The target was a DUF2716 domain-containing protein from Clostridiaceae, possibly a single domain of the full protein.

Target sequence: MLISDNAEYNAIWNKVYDKLNFKPSCEYRGHSLGGTLPFEIASSYSIYAIENMNEGQIDQMDDLIRKCLICCTSDDRKWYALDWHHSAFVFSPYNIQEQQDTWVDGERYSGGGYNAFFPSFYPDGDYYFFIDEKFENGYLGHPWRQEVWVFGSVVQNEIKKICIELGWKPIK

Starting design, a three-helix minibinder of 68 residues: SERSFIRRFESLMLFVIRQYKEGKMDKDSAISLLTDLLDYVIENGDKESDSIQKLIKDYREEIAEIKQ

Computed backbone of the complex, before any changes:
């Protein structure tokens, strides 16, 4: 379900910046802009390089990652799906398909509008974050580093089982 | 994909503007970087796309606002 309330939207992003110490960085023409360490996560976490994924692996990714999120999620617990500067959604990993049809043409960022589409597990455009509502488990896509950061012991163990199949390389 | 291109360059634009407004980047540097990003969008974006034209317009407006 699309998050249309600005106070709720901002509260979620404030938690991202505060609890994960998110320091956004970008890359342009080989130069880094902004911070060098994108997250500081106090709990256990893993990092994977995803730059060598092929098209078939990208096509299978949604189903495989969704199953990993299900394994650490009771059917009552919700997740946030976050597109940096753009749309945010509340969803259940059990019913993710219901979120894919909410596209709305955005306005300029200063106008209070947003482009609403469900973010991808493949971070090919922007920071795409998937974080449970308690901020205990997360899947953080870094589009410039081509990395995925995973936190939460159960989701980490499930991701570890499928990372080779997806062509991912463990970094940490 | 065009959607990924637009998302990337919207976020780059907004990031530079934030750096400028927070005093982490001076005015001349922000204008220079936004202009360079805009030139890349013009050179590489599908000029027949309404979404690309909107992105170009947004860049031009933000550059103009910083110059004021």
């Amino acid at each position: 379900m699309l998050i249309s309330d600005n106070a709720e939207y901002n509260a979620i992003w404030n938690k991202v910046y505060d609890k994960l110490n998110f320091k956004p960085s970008c890359e342009y023409r080989g130069h880094s802009l902004g911070g060098t360490l994108p997250f500081e996560i106090a709990s256990s976490y893993s990092i994977y390089a995803i730059e060598n994924m092929n098209e078939g692996q990208i096509d299978q990714m949604d189903d495989l990652i969704r199953k990993c999120l299900i394994c650490c999620t009771s059917d009552d617990r919700k997740w946030y799906a976050l597109d940096w500067h753009h749309s945010a959604f509340v969803f259940s990993p059990y019913n993710i398909q219901e979120q894919q049809d909410t596209w709305v043409d955005g306005e300029r960022y200063s106008g209070g509008g947003y482009n609403a589409f469900f973010p991808s597990f493949y971070p090919d455009g922007d920071y795409y974050f998937f974080i449970d509502e308690k901020f205990e488990n997360g899947y953080l896509g870094h589009p410039w580093r081509q990395e995925v950061w995973v936190f939460g012991s159960v989701v980490q163990n499930e991701i570890k089982k499928i990372c080779i199949e997806l062509g991912w390389k463990p970094i940490k | 994909s065009e959607r990924s291109f637009i998302r990337r360059f919207e976020s780059l634009m907004l990031f530079v503007i934030r750096q400028y407004k927070e005093g982490k980047m001076d005015k001349d540097s922000a204008i220079s970087l936004l202009t360079d990003l805009l030139d890349y969008v013009i050179e590489n974006g599908d000029k027949e796309s309404d979404s690309i034209q909107k992105l170009i317009k947004d860049y031009r407006e933000e550059i103009a606002e910083i110059k004021q």

The site was built from loops and short stretches of strand. It included a hydrophobic patch around the target's C26, Y28, L33 and W84, polar groups at H85, H86 and D124 to D126, and a flank carrying W103 and Y114. All structures and binding effects came from a prediction model's assessment of the interface, and none was measured. Each round modified the baseline, the best design up to that point, and replacement positions always refer to the binder.

Round 1 replaced L to I at position 12, D to W at 36, L to D at 37 and K to T at 54. Predicted binding was far weaker, and the binder could not be placed reliably. Its L12 had rested on the target's C26 and W144, its D36 had paired with R29, and its L37 had lain against Y28. Losing a salt bridge while putting charge beside an aromatic ring may have contributed.

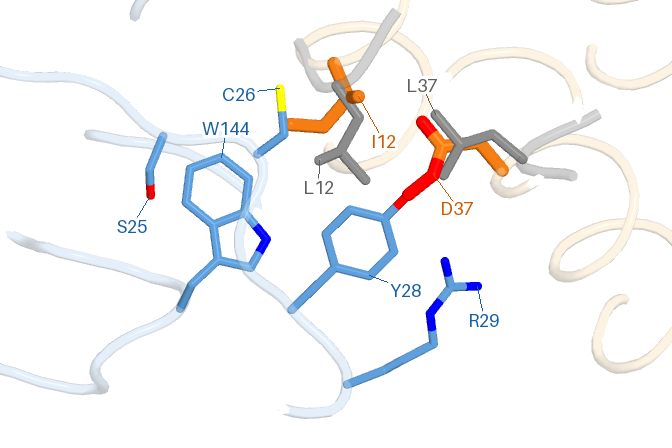
L to I at 12 and L to D at 37 near the target's C26, Y28 and W144, with old side chains gray, new ones orange and target residues blue. Only one of the repeated predictions is pictured each time, with dashes for its possible hydrogen bonds; the text follows the consensus of the predictions, so the two can differ.

In round 2, S to A at position 4, D to S at 26, and E to K at both 61 and 62 left computed binding about level, so the baseline stood. Alanine still touched the target's D124 without serine's hydrogen bond, suggesting that bond was dispensable. The other positions had little or no contact.

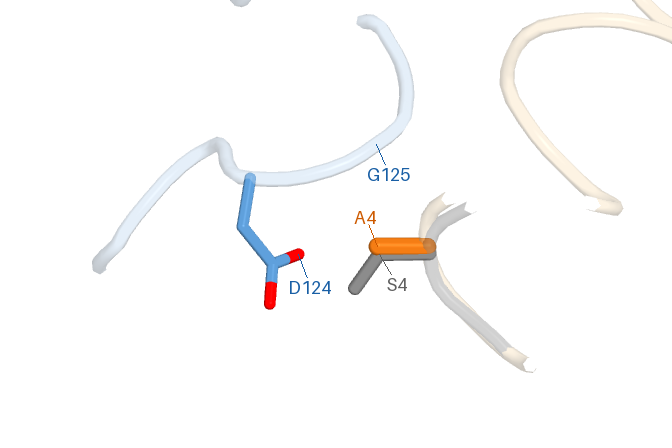
S to A at 4 beside the target's D124 and G125.

Round 3 combined L to E at position 14 with E to I at 61 and gave a much poorer predicted binder, with no dependable pose. The binder's L14 had lain against the target's H85 and Y109, whereas position 61 had no lasting contact. A carboxylate in place of that nonpolar packing was the likelier cause.

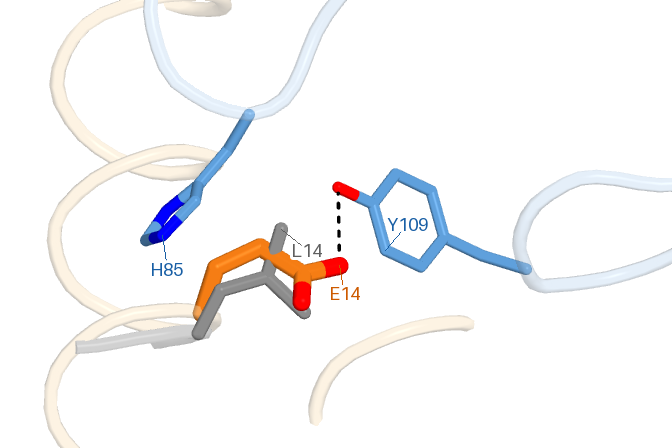
L to E at 14 near the target's H85 and Y109.

Computed binding fell sharply in round 4, with L to G at position 14 and F to L at 15. The model settled on no clear arrangement. The binder's F15 had nestled among the target's P24, C26, L33, G34 and W84. Leucine probably filled that space less well, while glycine removed the neighboring side chain and tends to loosen helices.

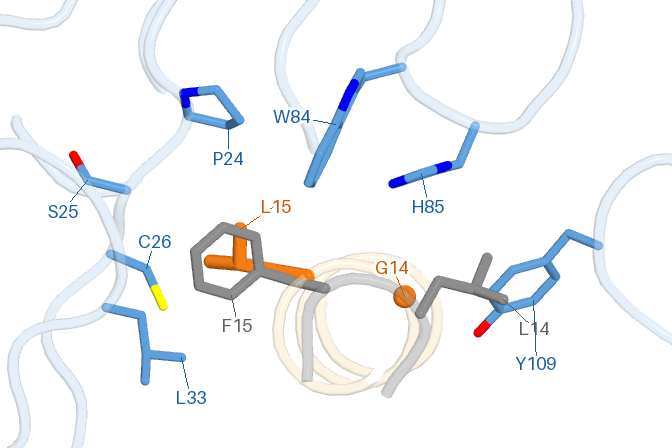
L to G at 14 and F to L at 15 near the target's P24, C26, W84 and H85.

Round 5 paired E to Q at position 10 with F to L at 15, and ranked far worse, again without a trustworthy pose. The binder's E10 had hydrogen-bonded to the target's H86, which glutamine could in principle also do. Suspicion therefore fell on the loss of F15, although it was never tested alone.

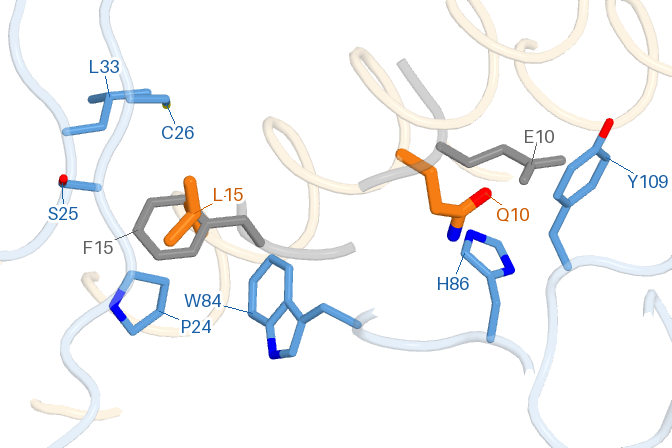
E to Q at 10 and F to L at 15 near the target's H86, C26 and W84.

Round 6, R to E at position 18 and K to R at 54, was predicted to strengthen binding and became the baseline. Position 18 exchanged a hydrogen bond to the target's Y17 for bonding and packing with H85, a natural partner for a carboxylate. The binder's R54 reached the target's W103, where lysine had made no lasting contact, perhaps because arginine's flat end suits aromatic rings. Either could have driven the gain.

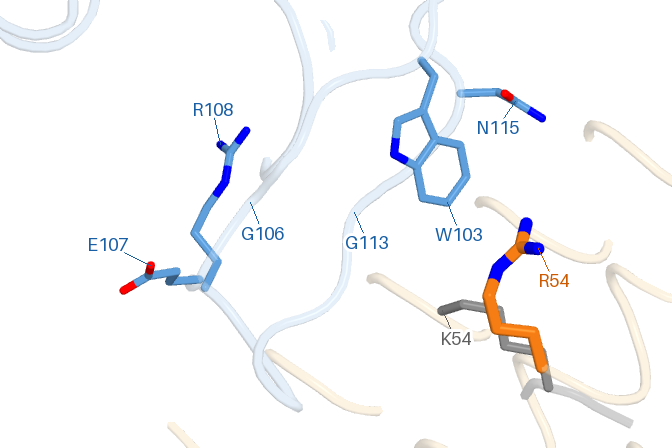
K to R at 54 near the target's W103, G106 and N115.

With R to T at position 7 and E to D at 10, round 7 was a better predicted binder, and both were carried forward. Threonine gave up arginine's salt bridge to the target's D83 and hydrogen bond to the N115 backbone, yet still touched H86 and F117. Aspartate kept the bond to H86 and added packing and a backbone hydrogen bond at Y114. Shorter side chains may have let the first helix seat more snugly.

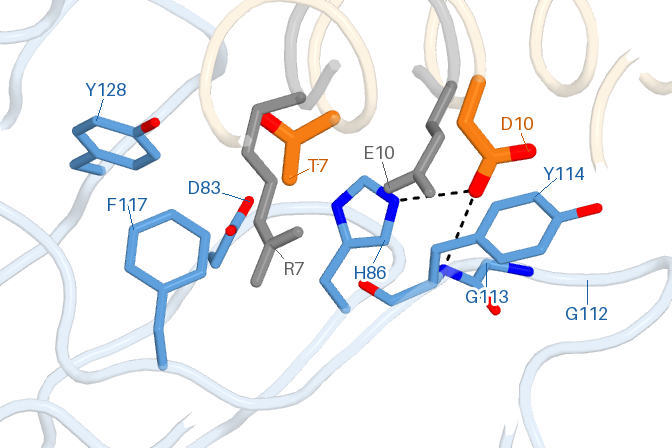
R to T at 7 and E to D at 10 near the target's D83, H86, Y114 and F117.

Round 8 made the replacements R to G at position 3, L to R at 12, Y to F at 40 and D to E at 58. It ranked far worse and yielded no credible complex. The original residues had contacted the target's D101 and F117, C26 and W144, Y28, and Y114, respectively. Forcing arginine into the nonpolar contact at 12 was one plausible cause.

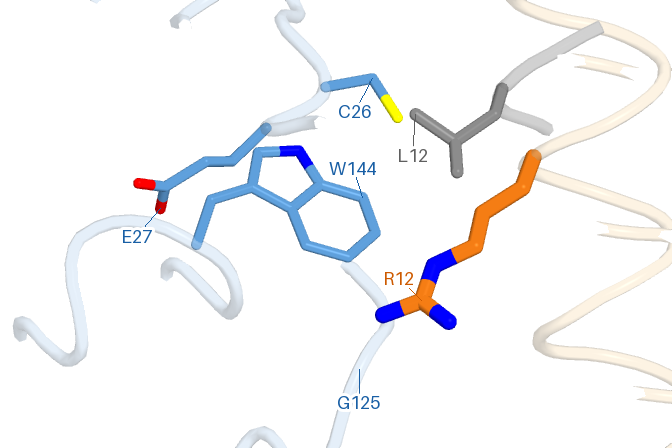
L to R at 12 near the target's C26 and W144.

Computed binding went up in round 9, making S to A at position 4, L to M at 37, Y to W at 40 and S to N at 51 part of the baseline. Alanine stayed against the target's D124 and methionine against Y28, while position 40 shifted from Y28 to R29. Asparagine packed and hydrogen-bonded with W103, where serine had only grazed N115, and the binder's I6 also met W103. Broader coverage may have helped, but no replacement was isolated.

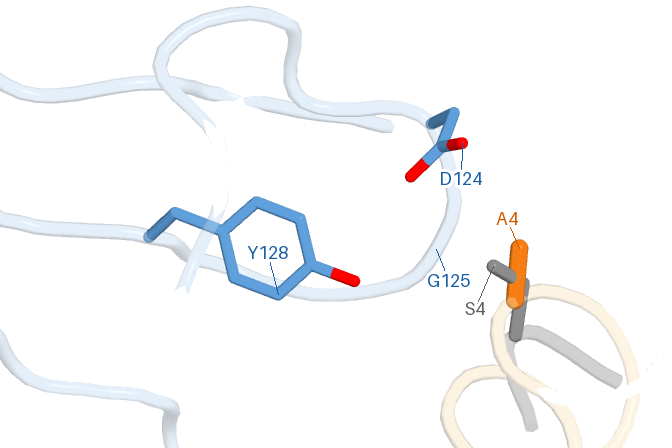
S to A at 4 near the target's D124, G125 and Y128.

Round 10 brought I to V at position 6 and K to T at 47, with no appreciable change in predicted binding, and was not kept. The smaller valine only brushed the target's W103, suggesting that isoleucine's packing there mattered little. Loop position 47 stayed clear of the target.

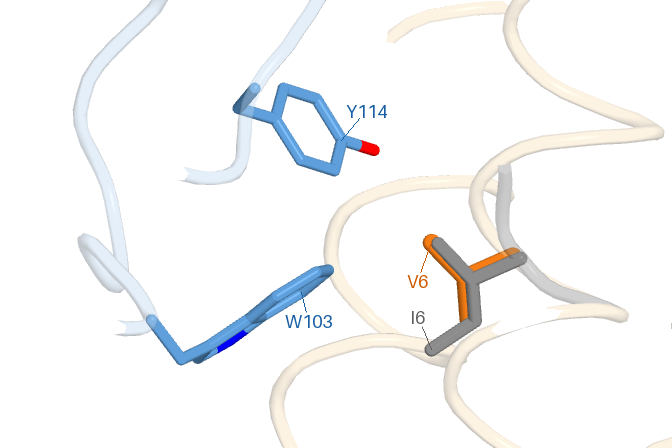
I to V at 6 beside the target's W103 and Y114.

R to K at position 3 and E to H at 62 ranked about even with the baseline in round 11, leaving it in place. Lysine preserved the salt bridge to the target's D101 and the contact with F117, so either positive side chain seemed adequate. Position 62 made no lasting contact.

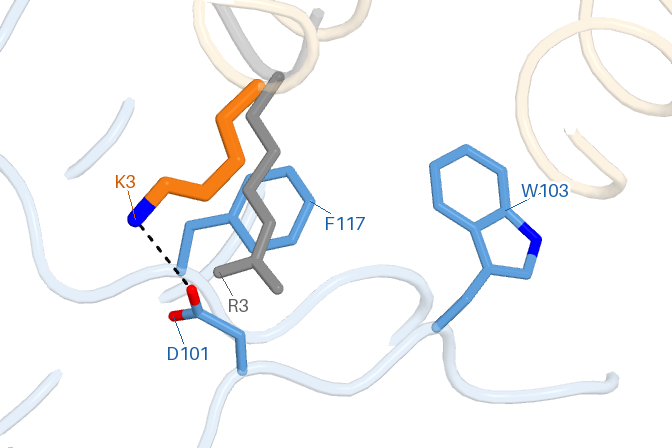
R to K at 3 near the target's D101 and F117.

In round 12, A to M at position 4, E to R at 18, L to Y at 55 and Y to F at 59 were predicted to weaken binding greatly. Methionine still touched the target's D124. Arginine hydrogen-bonded to Y17 and H85 but lacked glutamate's packing on H85. Positions 55 and 59 lost faint contacts, and the binder's D10, N51 and D58 lost interactions with Y114, W103 and R108. These modest changes did not fully explain the drop.

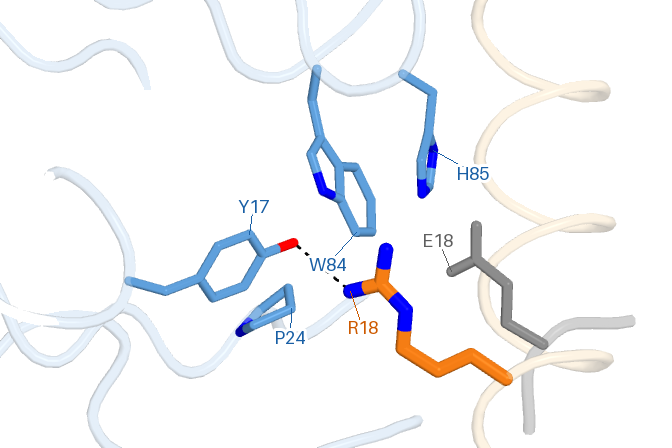
E to R at 18 near the target's Y17 and H85.

Round 13 introduced R to E at position 8, L to F at 12, M to I at 37 and R to K at 54, and was a poorer predicted binder. Glutamate lost arginine's bond to the target's D124 backbone but gained one to W144. Phenylalanine left W144 and spread onto Y28, H31 and L33, while isoleucine touched Y28 and R29. Lysine lost the salt bridge to D105, and the binder's L33 and D36 lost interactions with Y28. The new contacts apparently did not compensate.

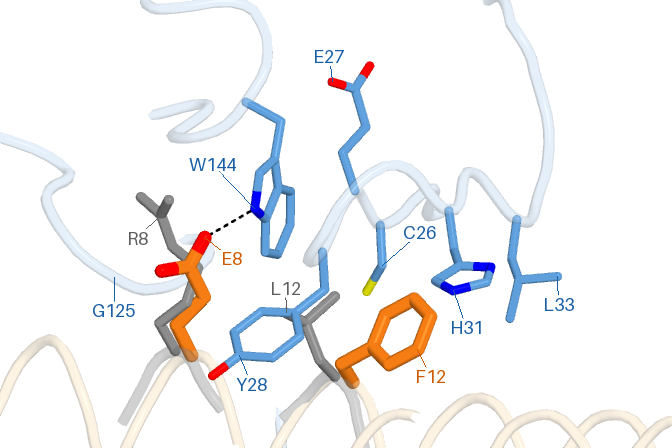
R to E at 8 and L to F at 12 near the target's C26, Y28, G125 and W144.

Predicted binding was much weaker in round 14, after R to T at position 8, F to Y at 9, S to L at 11 and L to I at 12, and the placement was uncertain. The binder's S11 had hydrogen-bonded to the target's H85, D126 and W84 backbone, which a leucine side chain cannot do. Threonine was probably too short to copy arginine's bonds to the D124 and G125 backbone. Packing of positions 9 and 12 against Y28 and C26 may also have suffered.

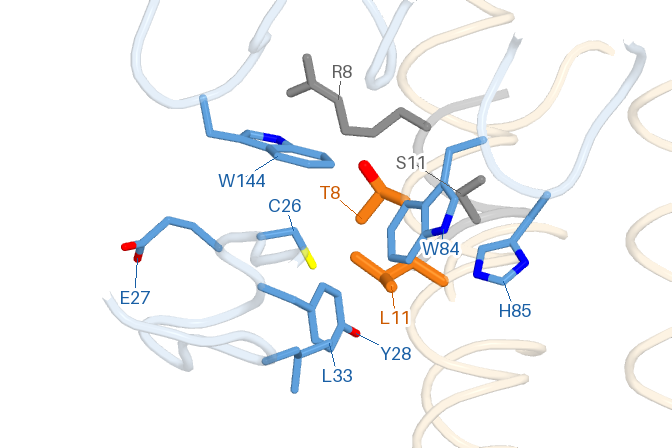
R to T at 8 and S to L at 11 near the target's W84, H85 and W144.

Round 15 tried A to G at position 4, R to M at 8, L to E at 12 and L to Y at 33, and computed binding went down steeply. Glycine hardly reached the target's D124, and methionine lost the bond to its backbone. Glutamate hydrogen-bonded to W144 but put charge against C26, while tyrosine left Y28 for H31. As in round 13, new contacts with W144 did not appear to offset replacing the binder's R8 and L12.

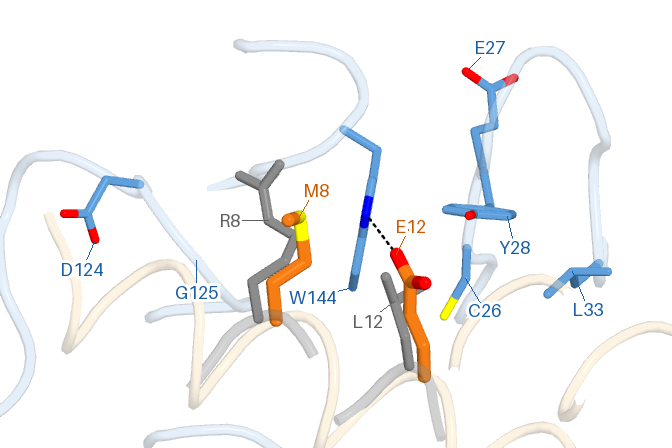
R to M at 8 and L to E at 12 near the target's C26, D124 and W144.

Round 16 involved I to V at position 6, D to S at 26, W to Y at 40 and D to G at 58. Predicted binding was essentially unchanged, and the baseline remained. Tyrosine returned from the target's R29 to Y28, valine left W103, and position 26 remained uninvolved. Glycine gave up a salt bridge to R108 and a hydrogen bond to Y114, suggesting that these were expendable.

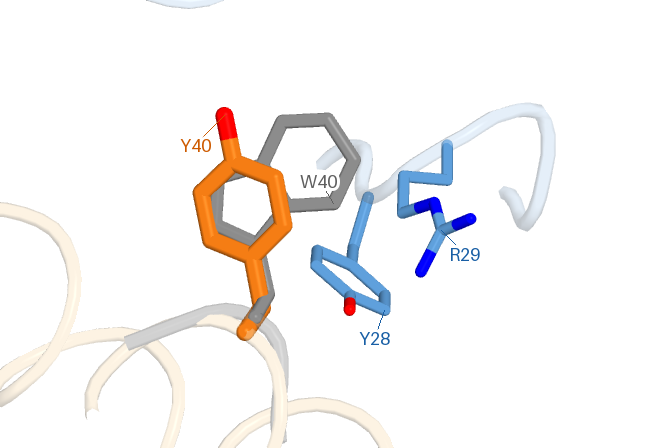
W to Y at 40 beside the target's Y28 and R29.

The best design was that of round 9, which also carried the replacements from rounds 6 and 7. It was a far better predicted binder than the start, with a confidently modelled interface.

Final sequence: SERAFITRFDSLMLFVIEQYKEGKMDKDSAISLLTDMLDWVIENGDKESDNIQRLIKDYREEIAEIKQ

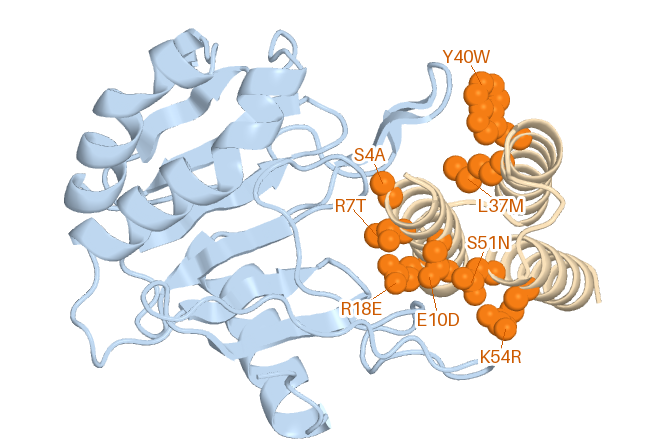
The final complex, with the target pale blue, the binder pale orange and side chains differing from the start as orange spheres.

The predictions favored a first helix that kept F15 in the target's hydrophobic patch, L12 against C26 and W144, and L14 against H85. They also favored a small hydrogen-bonding side chain at 11 and arginine at 8 to reach the D124 and G125 backbone. Since replacements came in groups, these preferences were inferences.

Gains in computed binding came with short side chains at 7 and 10, glutamate at 18 facing the target's H85, asparagine at 51 by W103, and arginine at 54, finally paired with D105. The second helix covered the target's Y28 and R29 with nonpolar residues at 33 and 37, aspartate at 36 and an aromatic ring at 40. Positions 6, 26, 47, 58, 61 and 62 tolerated change, and lysine served at 3. The predictions argued against charge at 12, 14 or 37, bulk at 11, a smaller side chain at 15, and reshaping L12 even conservatively.